Student: How does this 84-residue minibinder sit on its target, the Glr0191 protein from Gloeobacter?

Target: MAYGLHWEWRGFGPLDPAVRERIEALPTAQPGVREETDSYLWTPQCTANVKFRTFGEGSLKFKRPVGVNGPLQLWLEDPREDYRFPVPPEAVRELAAVLGVVLPTANGPVEQATLWQWLQQAEGVRIVEVKKRRTVHTWLGNGMQASVELADILTPQPLQSVGIEGADETDEAANAVVGARDALEVSDTLVALSYLDILRRWTG

Starting design: MSEEILENMIWAAEKALKKLFEAAEKRRRRGRRRRGRRKERKEIRMLRLILLQQIAELRRRFPNNPEAIEFIKKVYRKLRELDR

In silico complex, binder last:
């Protein structure tokens, strides 16, 4: 994962075993398989992909779509919008703005359980718990490098996801994402969707 | 309800605008000829993109609201100043 601006391709669906094997043969960028449950916050008008780890220590995180280039999306992750719980009142107000909803006014740091209750009571907000088992790999080719996430999603419905990220917002990074996508042949079997796209489908 | 949503959106955009000008001022004081300049330029670009996204959404949701219109005009005026 890279803070800042980065090009990304992401797809969802049943993953061809041959493609899965190609990804699994890549060097890992992080040790081991990670099992995570994230609470994604969605409204029809939301302007960012917002989530927090459902269990354990975590952060309220904002990932903003700020550009497109064909099948690639440019995402922005500002480390100053990575709020550890209990979150400051400013984070709650930013969340309300991003979701386009009204949330209670916070008078001090807000615990995760409290924010959860406020979100469940907020009109129009959908909370989607995504349980997944994932690995992160490094693709290298033609002098280029990209990060490749392989995920098995268990909830809200079983399916696979592959996410390919470049290092930044340069054309070189976009080329690396396309290069990895093509070399791994992931677009042959997966539907190109962002989490915002799939969340709309899951909540619709 | 919609007035509170408008207030929150303007607040978020104004926060991004303030951060953008603070980052730009910091870069001017440090000069533009060294490697550290690249990190500062990226931060300015990031804040600019956030701000533009926010005002685009504000315009979409509140196209005829006088407060929103005036705020958006202020943002474009400030951005022109920054580009000088």
């Amino acid at each position: 994962m890279a803070y800042g601006l980065h090009w990304e391709w992401r797809g969802f669906g049943p993953l061809d075993p041959a493609v899965r094997e190609r990804i699994e043969a890549l060097p890992t960028a992080q040790p081991g398989v990670r099992e995570e449950t994230d609470s994604y916050l969605w409204t029809p008008q939301c302007t960012a992909n917002v989530k927090f780890r459902t269990f354990g220590e975590g952060s309220l995180k904002f990932k903003r779509p700020v550009g497109v280039n064909g099948p690639l999306q440019l995402w922005l992750e500002d480390p100053r919008e990575d709020y550890r719980f209990p979150v400051p009142p400013e984070a709650v107000r930013e969340l309300a703005a991003v979701l386009g909803v009204v949330l209670p006014t916070a008078n001090g740091p807000v615990e995760q359980a409290t924010l959860w209750q406020w979100l469940q009571q907020a009109e129009g907000v959908r909370i989607v718990e995504v349980k997944k088992r994932r690995t992160v790999h490094t693709w290298l080719g033609n002098g280029m490098q990209a990060s490749v996430e392989l995920a098995d999603i268990l909830t809200p419905q079983p399916l696979q996801s592959v996410g390919i990220e470049g290092a930044d917002e340069t054309d070189e990074a976009a080329n690396a994402v396309v290069g990895a996508r093509d070399a791994l042949e992931v677009s042959d079997t997966l539907v190109a969707l962002s989490y915002l796209d799939i969340l709309r489908r899951w909540t619709g | 309800m919609s007035e509170e949503i408008l207030e929150n959106m303007i607040w978020a955009a104004e926060k991004a605008l303030k951060k953008l000008f603070e980052a730009a001022e910091k870069r001017r004081r440090r000069g533009r000829r060294r490697r550290g300049r690249r990190k500062e330029r990226k931060e300015i670009r990031m804040l600019r993109l956030i701000l533009l996204q926010q005002i685009a959404e504000l315009r979409r949701r509140f196209p005829n609201n006088p407060e929103a219109i005036e705020f958006i005009k202020k943002v474009y005026r400030k951005l022109r100043e920054l580009d000088r």

Tutor: Every structure and binding effect here is a model's prediction, with no assay behind it. On the binder's first helix, I5 rests against target G100, V101 and V102, W11 lies across target E90, R93 and E94, and K15 pairs with that E94. On the second, binder M46, L49 and I50 cover a largely hydrophobic patch around target L5, V66 and L76. Binder K42 and R45 form salt bridges with target E169, and binder Q53 hydrogen-bonds to the backbone of target T47 and P65.

Student: What is the net effect of M9R on binding?

Tutor: A predicted net loss. Methionine, on the first helix, only grazes target A97. Arginine brushes that residue and target Q45, T47, V98 and G100 without gripping any. These faint contacts don't explain the loss.

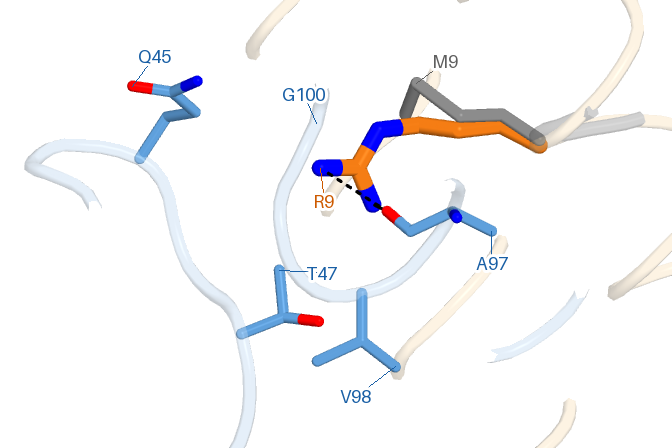
M9R near target Q45, T47, A97, V98 and G100, with the old side chain gray, the new one orange and the target's residues blue. Only one of the repeated predictions is pictured each time, with dashes for its possible hydrogen bonds; the description keeps to bonds found in a majority of the models.

Student: How does R45W with L49I fare against the starting design?

Tutor: Far worse, by prediction. Tryptophan gives up the salt bridge to target E169 and hardly reaches target L74, while isoleucine keeps target V66 but loses L5. Binder K42 also loses its bridge to E169. Lost charge pairing and poorer packing could both contribute.

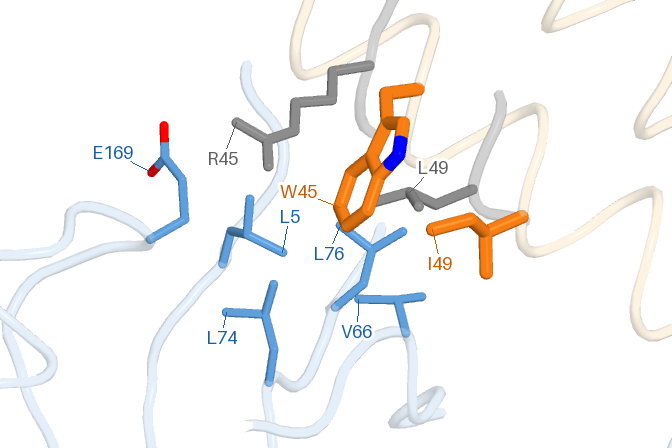
R45W and L49I with target L5, V66, L74, L76 and E169.

Student: Does L49M with R61M reduce the binder's hold?

Tutor: Yes, the modelled hold is reduced. M49 covers target L5 and V66 as leucine does, and M61, further along the second helix, settles against target Q45, which arginine only skims. Binder K42 loses its bridge to target E169, but neither substitution is clearly responsible.

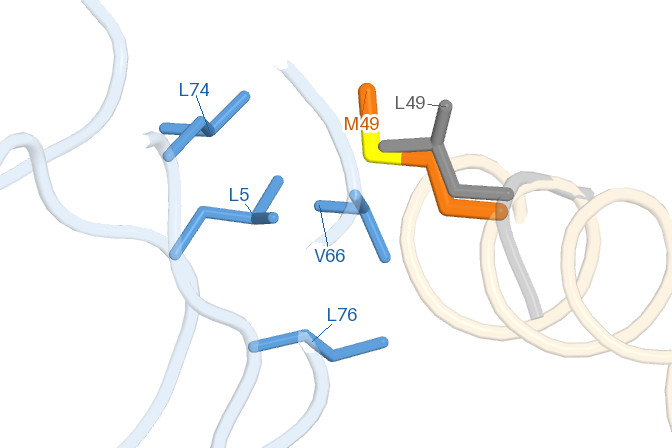
L49M with target L5, V66, L74 and L76.

Student: Is M1I with E7Y likely to be harmful?

Tutor: Yes, likely very harmful. At the binder's tip, methionine lies against target V102, whereas the shorter, branched isoleucine scarcely reaches it. Position 7 only brushes target R93 with either side chain. So small a contact change doesn't account for so large a predicted loss.

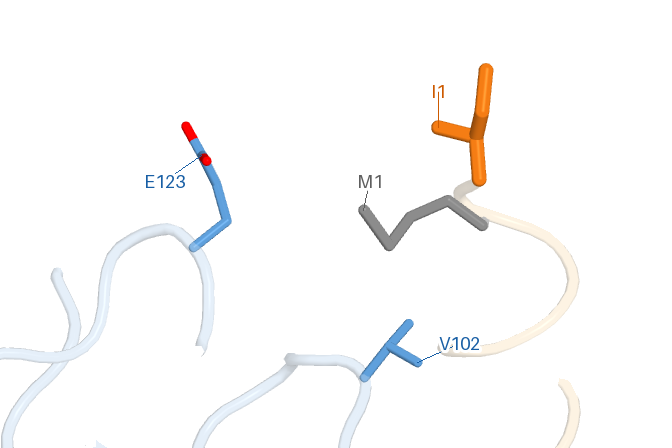
M1I with target V102 and E123.

Student: M46A: keep or toss?

Tutor: Keep; predicted binding improves, making this the best design so far. Methionine lies against target G4, L5 and L76. Alanine retains L76 and meets target Y3, which binder L47 now reaches too. A smaller side chain may let the second helix nestle closer to that tyrosine.

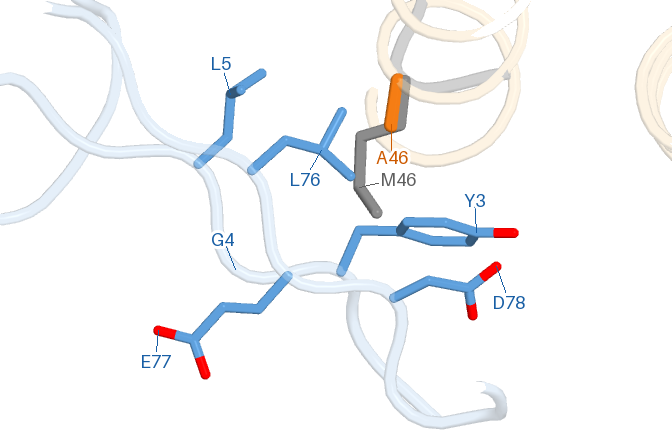
M46A with target Y3, G4, L5, L76, E77 and D78.

Student: I only have budget for improvements. Does adding W11D and A46T qualify?

Tutor: It doesn't; predicted binding falls sharply. The binder takes a different pose, and neither new side chain keeps a lasting contact. Aspartate replaces a broad ring with a negative charge where target E90 and E94 might repel it, and threonine may crowd alanine's spot. Their effects can't be separated here.

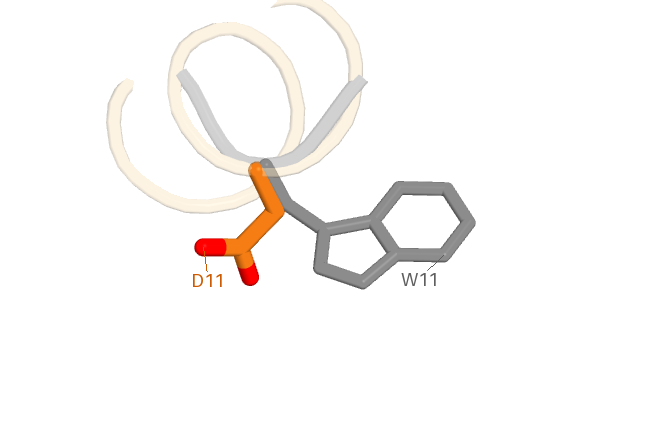
W11D, with the old binder laid onto the new pose and no target residue near enough to draw.

Student: What is the net effect of R61F?

Tutor: Essentially none is predicted, so the M46A design stays. In that design, arginine hydrogen-bonds to the backbone of target G100. Phenylalanine can't, but leans on target Q45, while some contacts elsewhere on the second helix slip. The gains and losses may cancel.

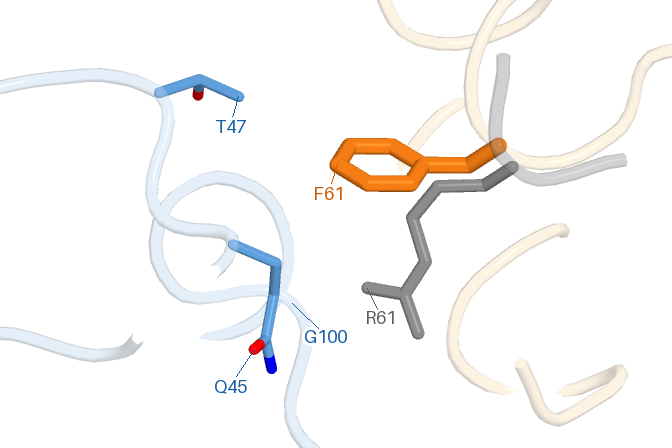
R61F with target Q45, T47 and G100.

Student: How does I5Y fare against the best design so far?

Tutor: It is predicted to fare far worse. Isoleucine fits against target G100, V101 and V102. Tyrosine keeps only the glycine, and binder R61 loses its hydrogen bond there. This loop seems to suit a compact aliphatic side chain better than a long ring.

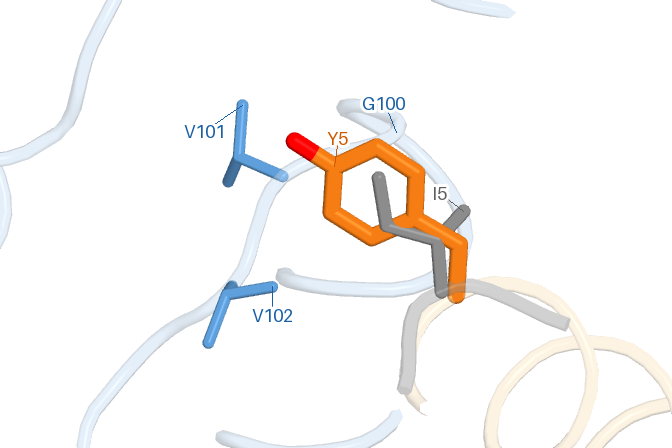
I5Y with target G100, V101 and V102.

Student: Does M9H with A46D reduce the hold?

Tutor: Yes, the predicted hold is greatly reduced. The binder can't be placed reliably, so there are no new contacts to read. Aspartate would put a charge where alanine meets target Y3 and L76, near the acidic D78. That is a plausible cost, though histidine may contribute.

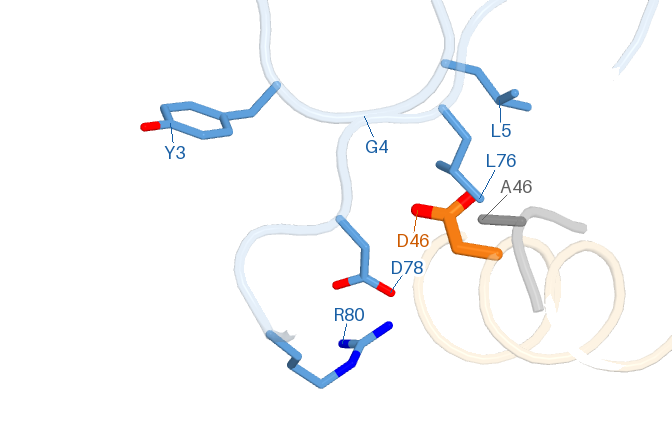
A46D with target Y3, G4, L5, L76, D78 and R80.

Student: Is W11R likely to be harmful?

Tutor: Yes, likely very harmful, and no dependable pose emerges. Arginine might seem a good partner for target E90 and E94, but R93 is there too. Tryptophan probably supplies a flat surface for the carbon stems of these side chains, which neither arginine nor aspartate matches.

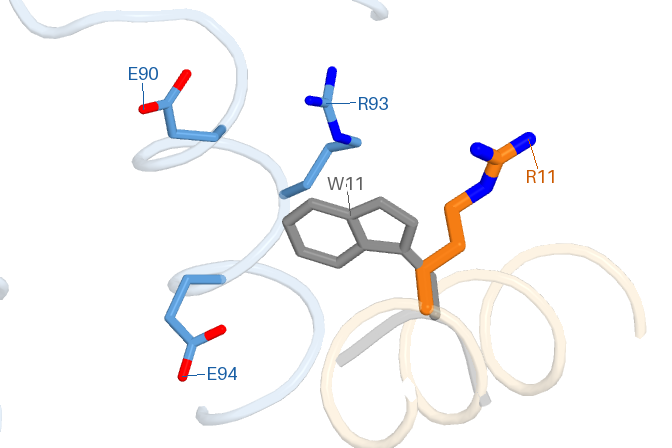
W11R with target E90, R93 and E94.

Student: E4S with K42Q: keep or toss?

Tutor: Toss; predicted binding worsens. Serine loses glutamate's contact with target V102, perhaps because it is too short. Glutamine hydrogen-bonds to target E169, which lysine only skims in the M46A design, and binder E3 gains a salt bridge to target R93. Those gains apparently don't compensate.

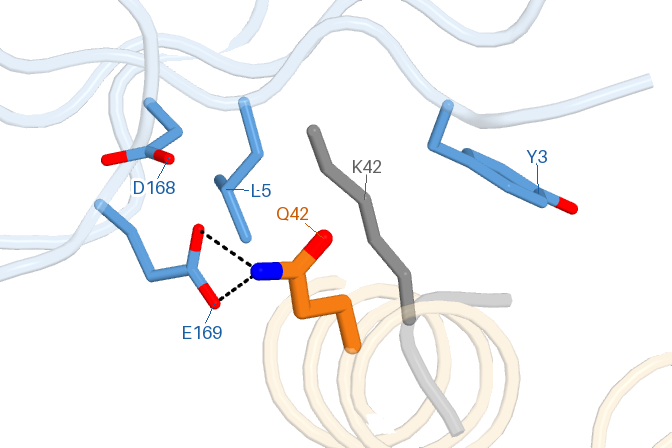
K42Q with target Y3, L5, D168 and E169.

Student: Does K19R with Q53Y earn a place in my budget?

Tutor: It does; predicted binding goes up, and this becomes the best design so far, with M46A retained. R19, on the first helix, keeps lysine's salt bridge to target D78 and also lies against target R80, despite their like charges. Glutamine at 53 bonds to the backbone of target T47 and P65. Tyrosine bonds to T47 and the backbone of A48, and rests against R64 and P65. Its ring and hydroxyl offer both packing and polar contact, but either substitution could be behind the gain.

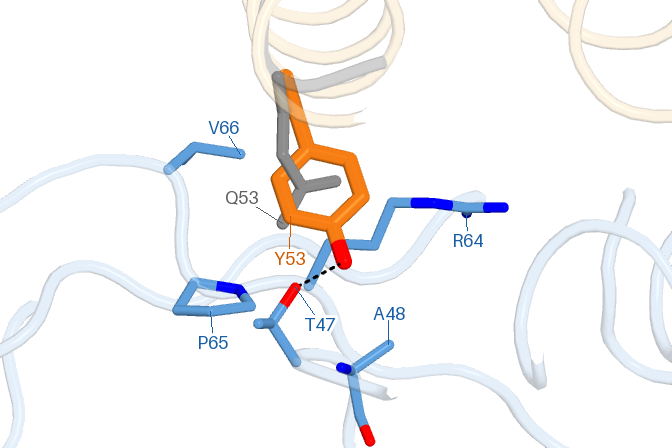
Q53Y with target T47, A48, R64, P65 and V66.

Student: What is the net effect of then making R19Y and E43Y?

Tutor: A large predicted loss. Y19 stays against target R80 but can't form the salt bridge to D78. Y43 keeps glutamate's contact with target Y3, reaches L76 and hydrogen-bonds to D78 and R80. Yet the pose shifts, and binder R45 loses its bridge to target E169. The new contacts may come at the expense of the overall fit.

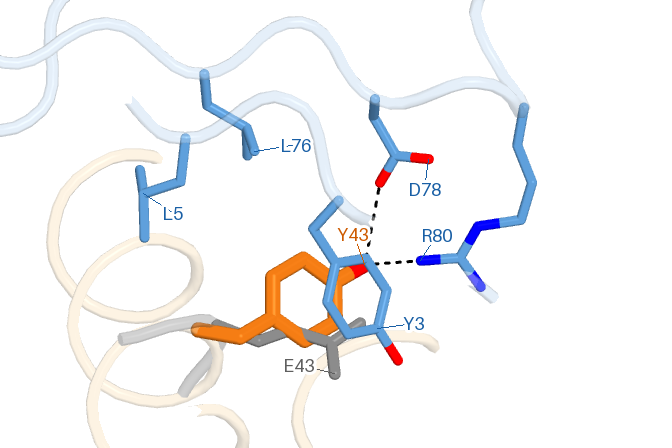
E43Y with target Y3, L5, L76, D78 and R80, the old binder laid onto the new pose.

Student: How does A24T fare against the best design so far?

Tutor: About equally in the prediction, so it isn't carried forward. Neither side chain at this first-helix position engages the target. Binder Y53 loses its bond to the backbone of target A48, with no evident cost.

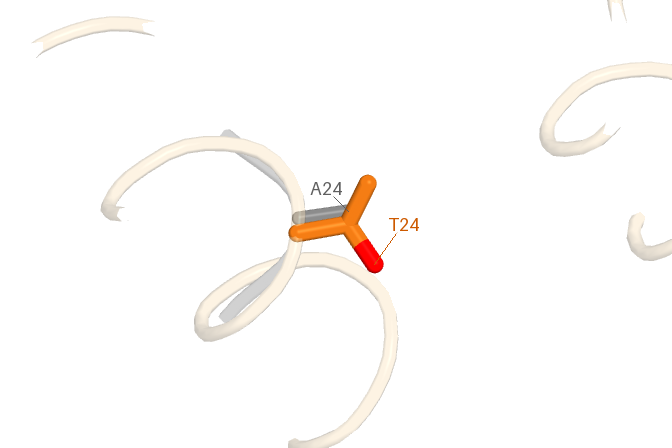
A24T, with no target residue near enough to draw.

Student: Does R29A with E67Q reduce the hold?

Tutor: No, the modelled hold is about the same, and neither is adopted. These positions, on the first and third helices, stay clear of the target before and after, which probably explains why removing their charges matters little.

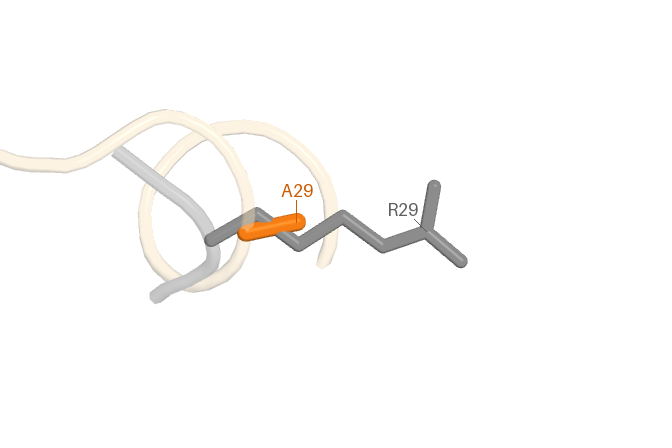
R29A, with no target residue close enough to show.

Student: Is E4Q likely to be harmful?

Tutor: No, likely neutral, and E4 stays. Glutamine rests against target V102 just as glutamate does. Since the shorter serine loses that contact, reach may matter more here than charge.

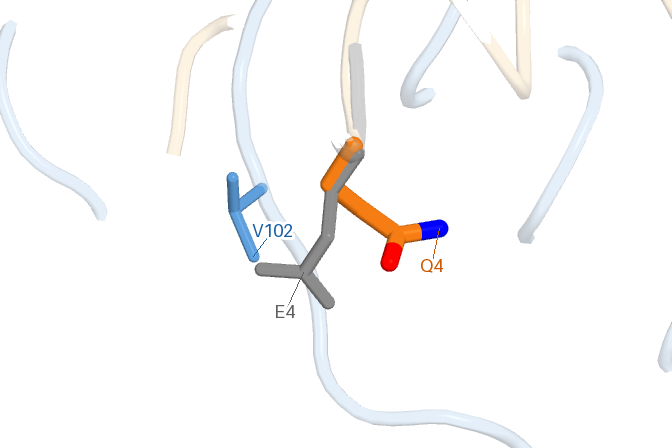
E4Q with target V102.

Student: M9R, now on the best design so far: keep or toss?

Tutor: Either; predicted binding is about unchanged, so M9 remains. Methionine now sits firmly against target A97. Arginine instead hydrogen-bonds to the backbone of target A97 and V98, while binder N8 and L49 lose some packing. Those bonds are absent when it enters the starting design, which may be why it costs something only there.

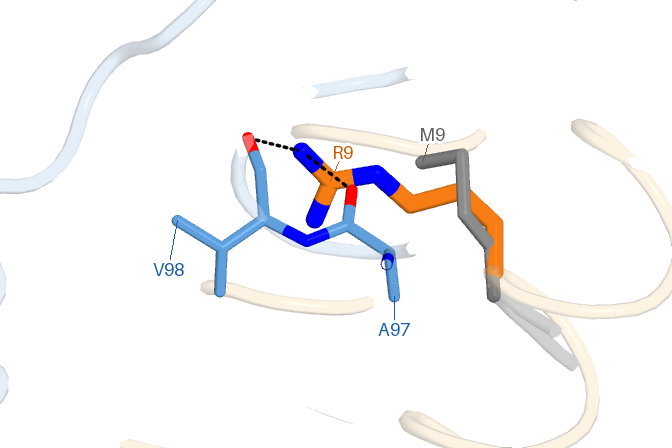
M9R with target A97 and V98.

Student: Does I50L qualify for my budget?

Tutor: It doesn't; predicted binding is flat. Isoleucine touches target L76 and D78, while leucine touches L76 and R64. Both are similarly sized and hydrophobic, so either seems able to cover this patch.

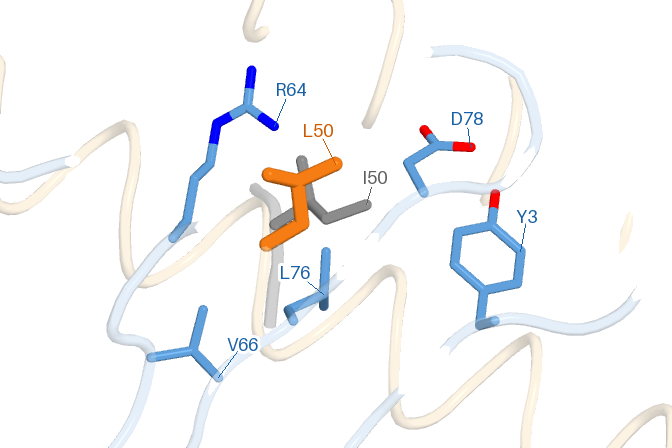
I50L with target Y3, R64, V66, L76 and D78.

Student: Which design is best overall?

Tutor: The one carrying K19R, M46A and Q53Y. It is predicted to bind far better than the starting design, and its modelled interface is confident.

Final design: MSEEILENMIWAAEKALKRLFEAAEKRRRRGRRRRGRRKERKEIRALRLILLYQIAELRRRFPNNPEAIEFIKKVYRKLRELDR

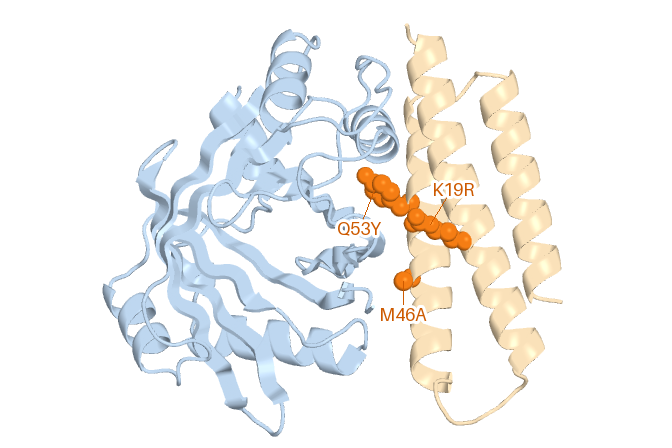
The whole final complex, target pale blue and binder pale orange, with side chains that differ from the start as orange spheres.

Student: What does this target want from a binder?

Tutor: On the first helix, the predictions favor a compact hydrophobic side chain at 5 against the target's G100 to V102 loop, and tryptophan at 11 across target E90, R93 and E94. The best design also has a long side chain at 4 reaching target V102, and positive residues at 15 and 19 pairing with target E94 and D78.

On the second helix, they favor alanine at 46 beside target Y3, and aliphatic residues at 49 and 50 over target L5, V66 and L76, with isoleucine or leucine serving at 50. Arginine at 45 pairs with target E169. Tyrosine at 53, favored together with R19, combines packing and hydrogen bonding around target T47, R64 and P65.

The clearest things to avoid are tyrosine at 5 and arginine in place of W11. The predictions also disfavor aspartate at 11, threonine or aspartate at 46, and aromatics at 19, 43 or 45, though each of these appears only alongside another substitution.